User: The target is a winged helix-turn-helix transcriptional regulator from Eubacteriales, possibly just one domain: MVIIYHLSESHVLRFSELKRKMPQITEANLTKELRTLEAYGLIHWEVYREVPPRVEYSLTSIGTKFIPVLEAFETWALEYEAAQIESQS

The starting binder is a nanobody: QVQLQESGGGLVQAGGSLRLSCKASGIIASANLLTWYRQAPGKERELVALIIDSGRTETVDSVKGRFTISRDNVQNTVYLEMNNLKPEDTAVYYCNALILSTDEYYWGQGTQVTVSS

Backbone model:
């Protein structure tokens, strides 16, 4: 899901730009994650008709709408963590 | 110094068919994006069809339904099947392979397709 946050910040990114933002991920795993997100319809490969061709990734409409869901989950996770700390003795 | 090698061009009558091939040892299997471009006399090179590593293909509207791109990673070959050819399809056809992780592009030298009326 980190990929979705990077695309929300930058609007469009190339593979090499995503790799630089996520230096721990291997190229093979980044390719696999991007393919999965495209298969779920959350991101789109845009091929620009330049010579040579340029490929960029962007969020789809539904991918953009997923961002508030991720933010709500993060808020819940912080509250869950706080509740767990309070319940420990 | 790797170059792709196109073949299958030639002279064909309008309504005819050709199958273009583009081959390079090992590069086709590694490529994330494979495209066919064409360049008619006096015009800029234009995209015709593409295939990405997931198998999704796209064609431009002017050839939609007539041209089909496919790949064979075992043979390290990408194909362009061209049906119902028209004189306006006359051009030099180029293949291109892109490896995303390195931003490396590979081009062929082109193959001439001539469609007579």
């Amino acid at each position: 899901m980190v990929i979705i946050y990077h695309l929300s910040e930058s609007h469009v990114l190339r593979f090499s730009e995503l790799k630089r933002k996520m230096p721990q991920i291997t190229e093979a795993n980044l390719t696999k994650e991007l393919r999965t997100l495209e298969a779920y319809g959350l991101i789109h490969w845009e091929v620009y008709r330049e010579v040579p061709p340029r490929v960029e990734y962007s969020l789809t409409s539904i991918g953009t709408k997923f961002i508030p869901v991720l933010e709500a989950f993060e808020t819940w996770a912080l509250e869950y963590e706080a509740a767990q700390i309070e319940s420990q003795s | 110094q790797v170059q792709l090698q196109e073949s299958g061009g030639g002279l064909v009558q309008a309504g005819g068919s050709l199958r273009l091939s583009c081959k390079a040892s090992g590069i086709i299997a590694s490529a994330n994006l494979l495209t066919w471009y064409r360049q008619a006399p006096g015009k800029e090179r234009e995209l015709v069809a593409l295939i990405i590593d997931s198998g999704r293909t796209e064609t431009v509207d002017s050839v939609k339904g007539r041209f089909t791109i496919s790949r064979d990673n075992v043979q390290n070959t990408v194909y362009l099947e061209m049906n119902n050819l028209k004189p306006e399809d006359t051009a030099v056809y180029y293949c291109n392979a892109l490896i995303l992780s390195t931003d490396e592009y590979y081009w062929g030298q082109g193959t001439q397709v001539t469609v007579s009326s």

Where is the site?

Advisor: It spans the target's helices (including Phe15, Glu27, Arg35 and Glu38), strands (including Trp45, Val47 and Val55) and loops (Arg14 and Arg49 to Pro53). Numbering is sequential along each chain, not by an antibody scheme. All structures and binding outcomes here are computer predictions, not measurements. The starting nanobody has no reliable placement on the target, and it serves as the first template, the best design so far.

User: What does D53Y/D103A do?

Advisor: It scores below the template. The replacements remove acids from CDR2 and CDR3, but neither design docks convincingly, so contacts cannot explain the drop.

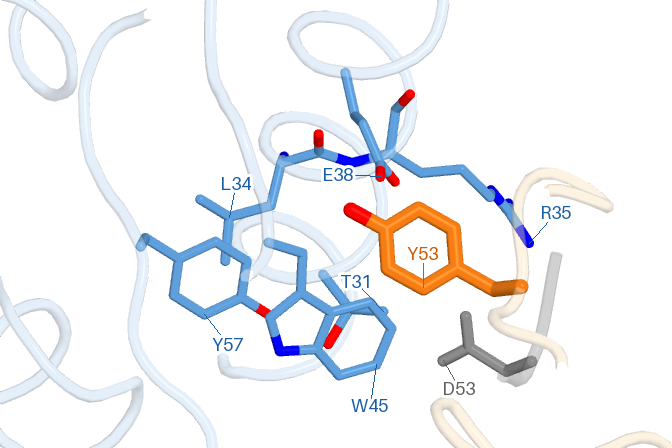
D53Y near target Thr31, Arg35 and Trp45, with old side chains gray, new ones orange and target residues blue. Here and below, any dashes link polar atoms that lie close in one sampled model; the text counts only contacts that most of the models share.

User: And T35V, in CDR1?

Advisor: It scores level with the template. A methyl replaces a hydroxyl, and the placement stays uncertain.

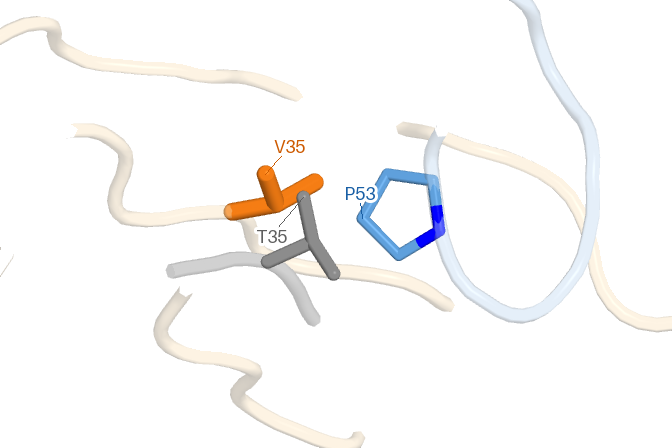
T35V beside target Pro53.

User: T102S, in CDR3?

Advisor: Predicted binding is about the same. Dropping this methyl leaves the nanobody just as unsettled.

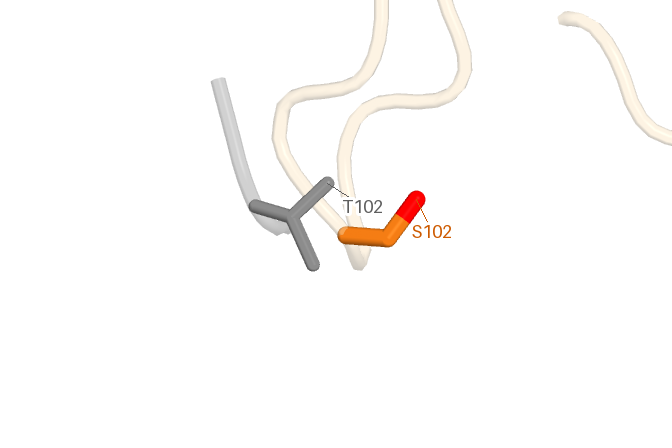
T102S, with no target residue near enough to draw.

User: What about I52E, in CDR2?

Advisor: It roughly ties in silico, so the template stays. A pose does emerge, with Glu52 lying against target Trp45 and forming a salt bridge with Arg35. It also sits near the target's Glu38, whose like charge may offset that gain.

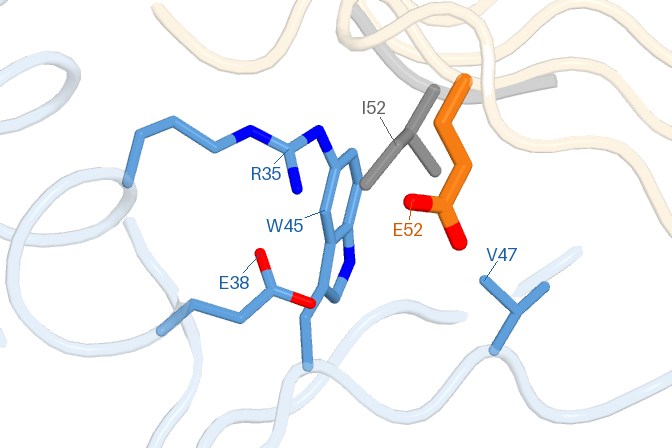
I52E among target Arg35, Glu38, Trp45 and Val47.

User: L100Y/Y105F?

Advisor: The score hardly moves. With aromatic rings at both CDR3 positions, there is still no dependable pose to interpret.

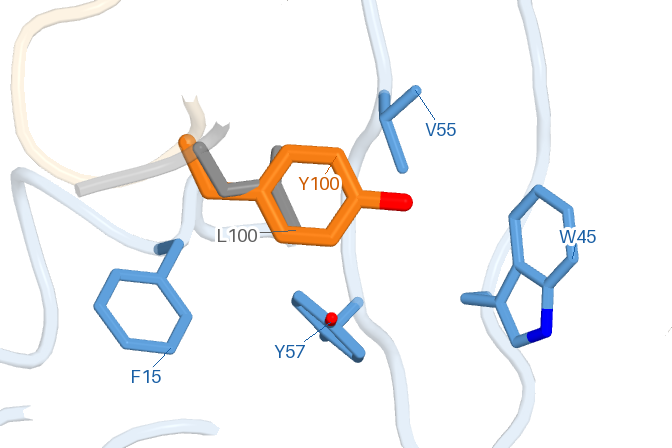
L100Y near target Phe15, Trp45 and Val55.

User: S54D, in CDR2?

Advisor: This design is predicted to bind better and becomes the template. The nanobody now has a defined position, with Asp54 against target Arg35. An acid plausibly suits that positive neighbor, although no salt bridge appears between them here.

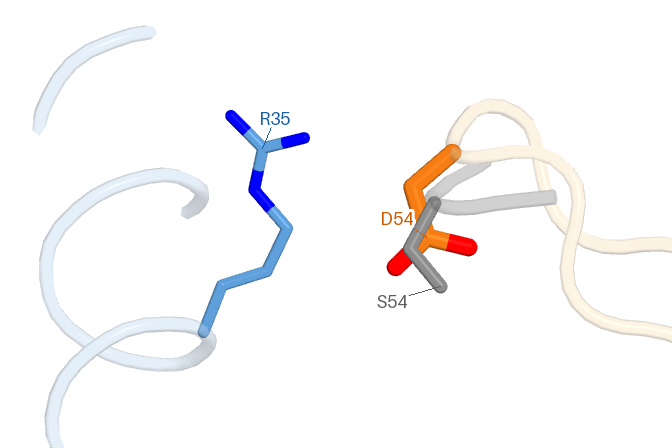
S54D beside target Arg35, with the old binder laid onto the new pose.

User: R56Y/L100I/D103N?

Advisor: It is far inferior by the score, and the pose dissolves. In the template, CDR2's Arg56 pairs with target Glu38 and rests on Trp45. Leu100 touches target Phe15 and Val55, with a backbone hydrogen bond to Ser16. Asp103 forms a salt bridge with target Arg14 and a hydrogen bond with Ser16. Losing two charge pairs could be costly, but no replacement can be blamed individually.

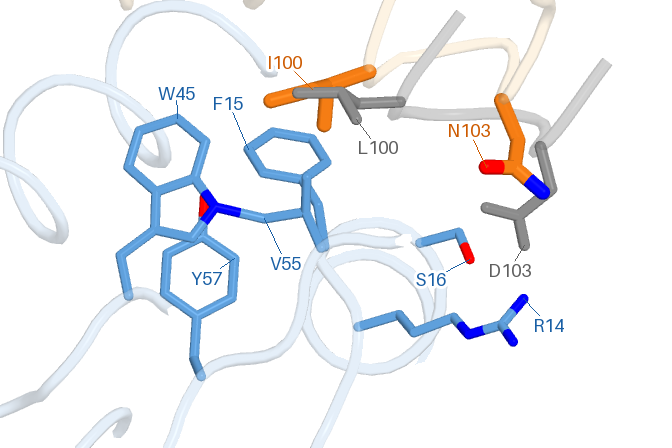
L100I and D103N near target Arg14, Phe15, Ser16 and Val55.

User: And L100T alone?

Advisor: It is predicted to bind far more weakly, with no trustworthy pose. Threonine is shorter and more polar than leucine, so this template probably depends on Leu100's hydrophobic contact with target Phe15 and Val55.

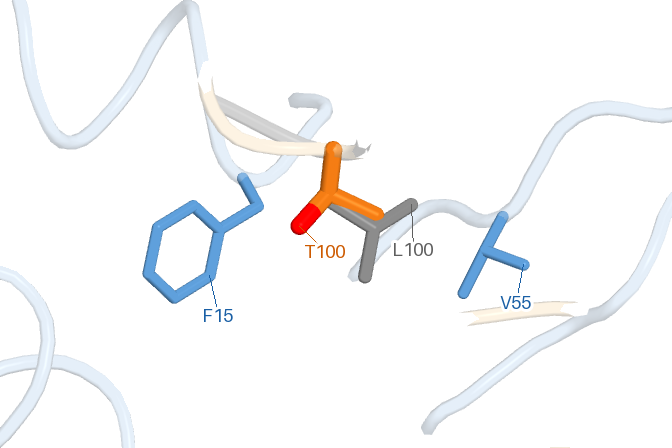
L100T beside target Phe15 and Val55.

User: L33N/D54F/R56L?

Advisor: It underperforms in silico, and its placement becomes uncertain. The template sets CDR1's Leu33 against target Pro53, Asp54 against Arg35, and Arg56 against Glu38 and Trp45. Making the first polar and the other two nonpolar may spoil those matches, though their effects cannot be separated.

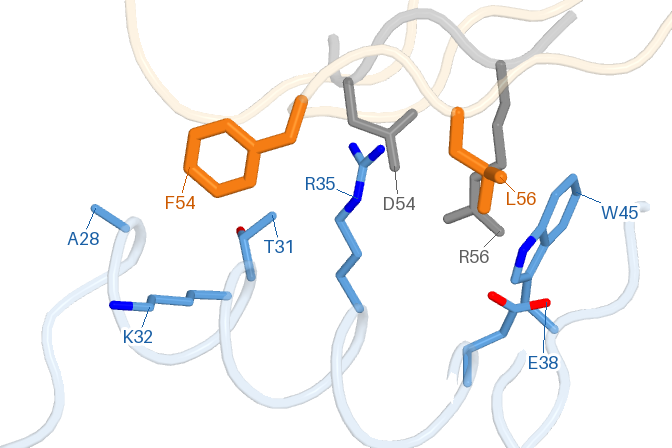
D54F and R56L near target Arg35, Glu38 and Trp45.

User: N32Q/Y105N?

Advisor: This pair is superior by the score and is carried forward. Position 32, in CDR1, has no lasting target contact with either residue, while Asn105 touches target Pro52 as tyrosine does. Elsewhere, binder Leu33 gains target Val47 and Asn96 gains Pro53, while binder Arg56 leaves Trp45 and Val60 leaves Arg49. The nanobody may sit better against the proline loop, but neither replacement can claim the credit.

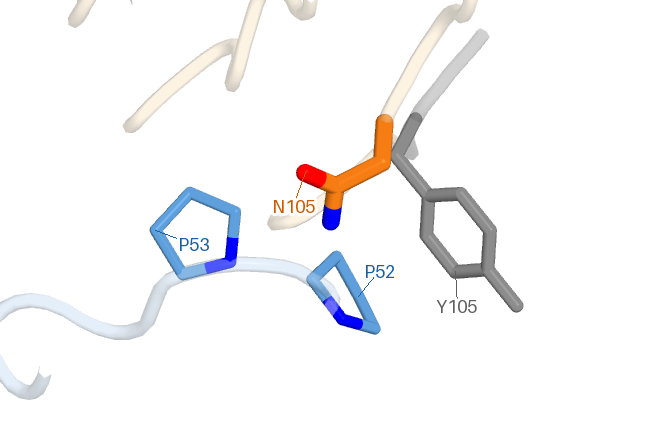
Y105N beside target Pro52 and Pro53.

User: S101R, in CDR3?

Advisor: It is predicted to bind worse. Ser101 touches target Phe15 and Glu27 and hydrogen-bonds to the latter. Arginine makes a salt bridge with Glu27 but loses Phe15, suggesting that the charge pair does not make up for a poorer fit.

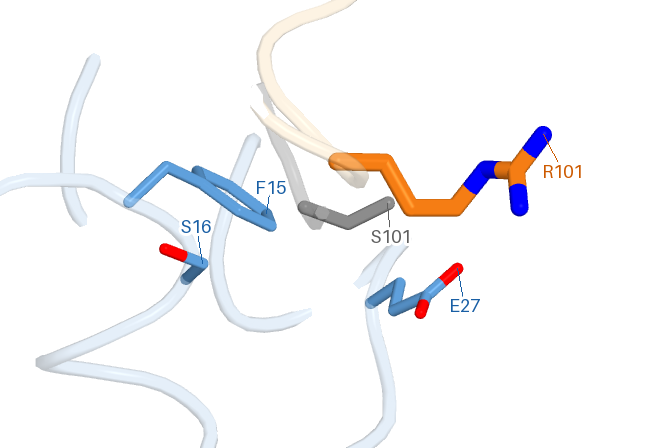
S101R near target Phe15, Ser16 and Glu27.

User: T35V/D53H?

Advisor: It scores about even, leaving the template in place. Either residue at position 35 only grazes target Pro53. Position 53 trades aspartate's salt bridge with target Arg35 for histidine's contact and hydrogen bond with Thr31, which may compensate.

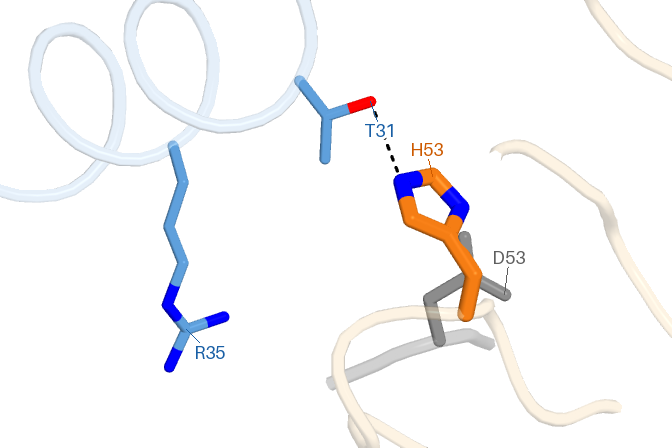
D53H near target Thr31 and Arg35.

User: I52F/S101A?

Advisor: It scores below the template. Ile52 touches only target Trp45, whereas phenylalanine also reaches Val47 and Val55. Binder Arg56 regains Trp45, but Leu33 loses Val47. Ala101 keeps target Phe15 and Glu27 without serine's hydrogen bond. Either the ring's bulk or the missing bond could be responsible.

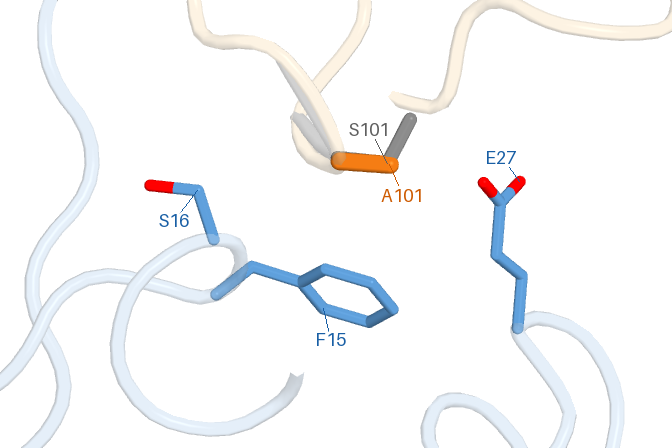
S101A near target Phe15, Ser16 and Glu27.

User: I28T/S101L?

Advisor: It outperforms the template in silico and takes its place. Position 28, in CDR1, holds no steady contact before or after. Leu101 gives up the hydrogen bond but keeps target Phe15 and Glu27 and adds Lys19, perhaps resting along its hydrocarbon stem. Binder Ser30 and Ala31 gain backbone hydrogen bonds to target Glu27. The contacts point toward Leu101, though its effect is not isolated.

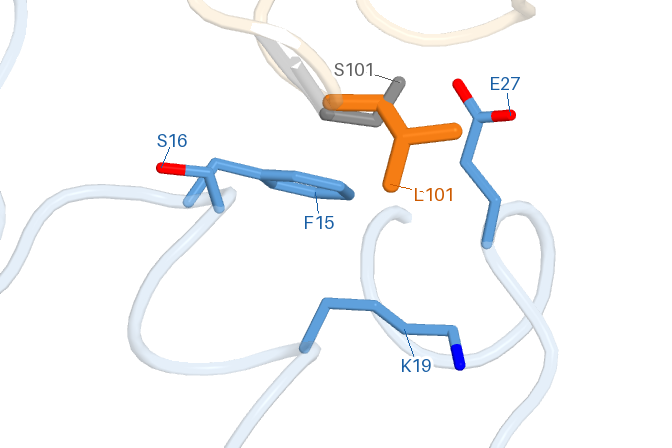
S101L among target Phe15, Ser16, Lys19 and Glu27.

User: I52F/L101A?

Advisor: Predicted binding is weaker. Phe52 again extends from target Trp45 to Val47 and Val55, while Ala101 falls short of Lys19. Binder Leu98 gains target Pro53, but Glu58 loses its salt bridge with Arg49 and Asp103 its packing against Arg14. Phe52 and Ala101 again appear together, so the cause remains ambiguous.

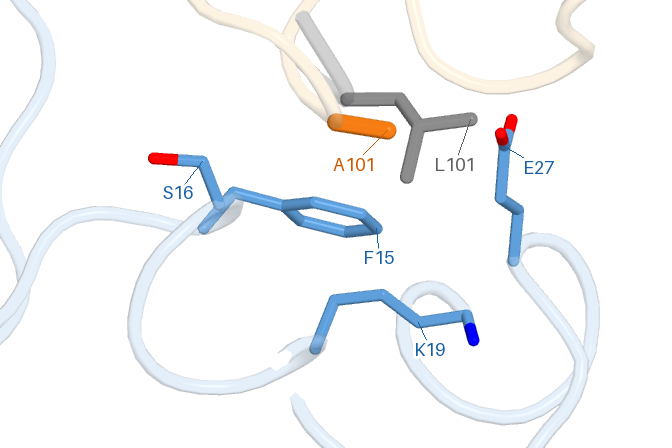
L101A near target Phe15, Lys19 and Glu27.

User: D54A/T59V, both in CDR2?

Advisor: It performs comparably in silico and is not kept. Ala54 still touches target Arg35, without the salt bridge that Asp54 makes in this template. Val59 loses threonine's faint contact with target Arg49. Binder Leu33 gains target Val55, while Asp103 loses Arg14, salt bridge included. Neither bridge appears essential in this setting.

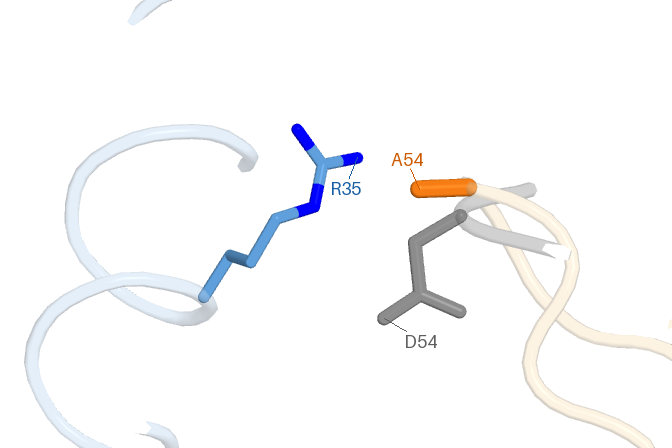
D54A beside target Arg35.

User: R56Q/L100Q/N105G?

Advisor: It scores far below the template. Arg56 has a salt bridge with target Glu38 and contact with Trp45, despite lying near positive Arg35; glutamine merely brushes Glu38 and Trp45. Gln100 keeps target Phe15 but loses Val55, and Gly105 loses Pro52. Binder Ser30 also loses its hydrogen bond to target Glu27. Weakening several anchors together probably explains the large drop.

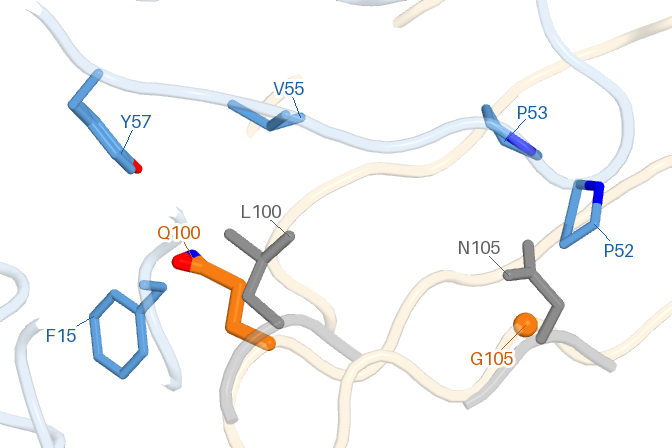
L100Q and N105G near target Phe15, Pro52, Pro53 and Val55.

User: I52A/E58Q/L100T?

Advisor: It is predicted to bind more tightly and becomes the template. Ala52 retains target Trp45, and Gln58 replaces the salt bridge to Arg49 with a hydrogen bond. Thr100 keeps target Phe15 and exchanges Val55 for Glu27. Binder Leu98 gains target Arg54, and Asp103 hydrogen-bonds to the backbone of Phe15 and Ser16. Binder Ser30 and Ala31 lose their backbone bonds to target Glu27, and Ala31 leaves Phe15.

L100T alone is very harmful in an earlier template, so its effect seems to depend on its surroundings. The smaller residues may let the loops settle differently, but no single replacement is shown to drive the gain.

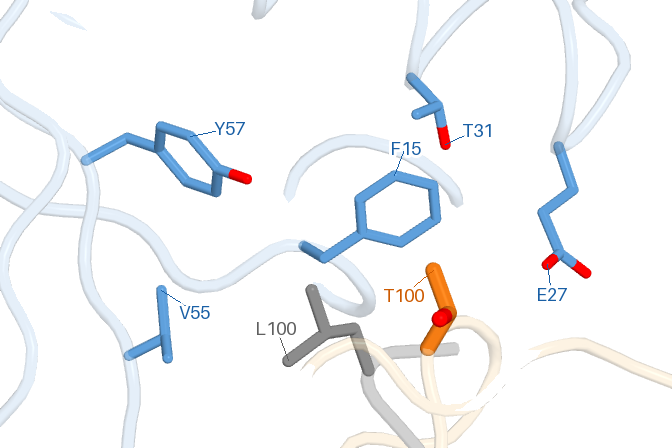
L100T near target Phe15, Glu27, Thr31 and Val55.

User: Which design is best overall?

Advisor: That last one, which scores far above the start and has a confidently predicted interface. It carries I28T/N32Q/I52A/S54D/E58Q/L100T/S101L/Y105N.

Its sequence is: QVQLQESGGGLVQAGGSLRLSCKASGITASAQLLTWYRQAPGKERELVALIADDGRTQTVDSVKGRFTISRDNVQNTVYLEMNNLKPEDTAVYYCNALITLTDENYWGQGTQVTVSS

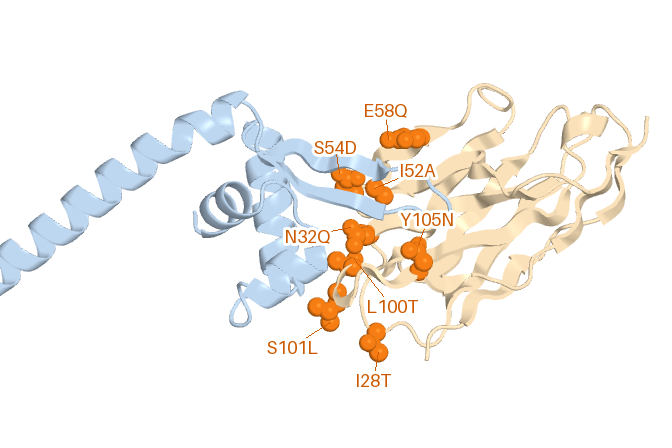
The final complex, with the target pale blue, the binder pale orange and side chains that differ from the start as orange spheres.

User: What does this target want from a binder?

Advisor: The predictions favor nonpolar cover for its strands and proline loop, with polar partners nearby. Binder Leu33, Leu50 and Leu98 together cover target Val47, Pro53 and Val55. Framework Tyr37, Arg45 and Trp107 surround target Val51, while Asn96 and Asn105 meet the prolines.

In CDR2, they favor a small residue at 52 against target Trp45, arginine at 56 for Glu38, and a hydrogen-bonding residue at 58 for Arg49. Target Arg35 is flanked by acids at binder 53 and 54, although each can be replaced in some settings.

In CDR3, they favor leucine at 101 against target Lys19 and Glu27, and aspartate at 103 for Arg14 and Ser16. Position 100 needs to meet target Phe15, using leucine or, in the final context, threonine.

They disfavor arginine at 101, Phe52 combined with Ala101, and shortening Leu100 alone in the early template. Every design that replaces Arg56 also scores lower, though always alongside other changes. An extra contact or salt bridge does not by itself ensure better predicted binding.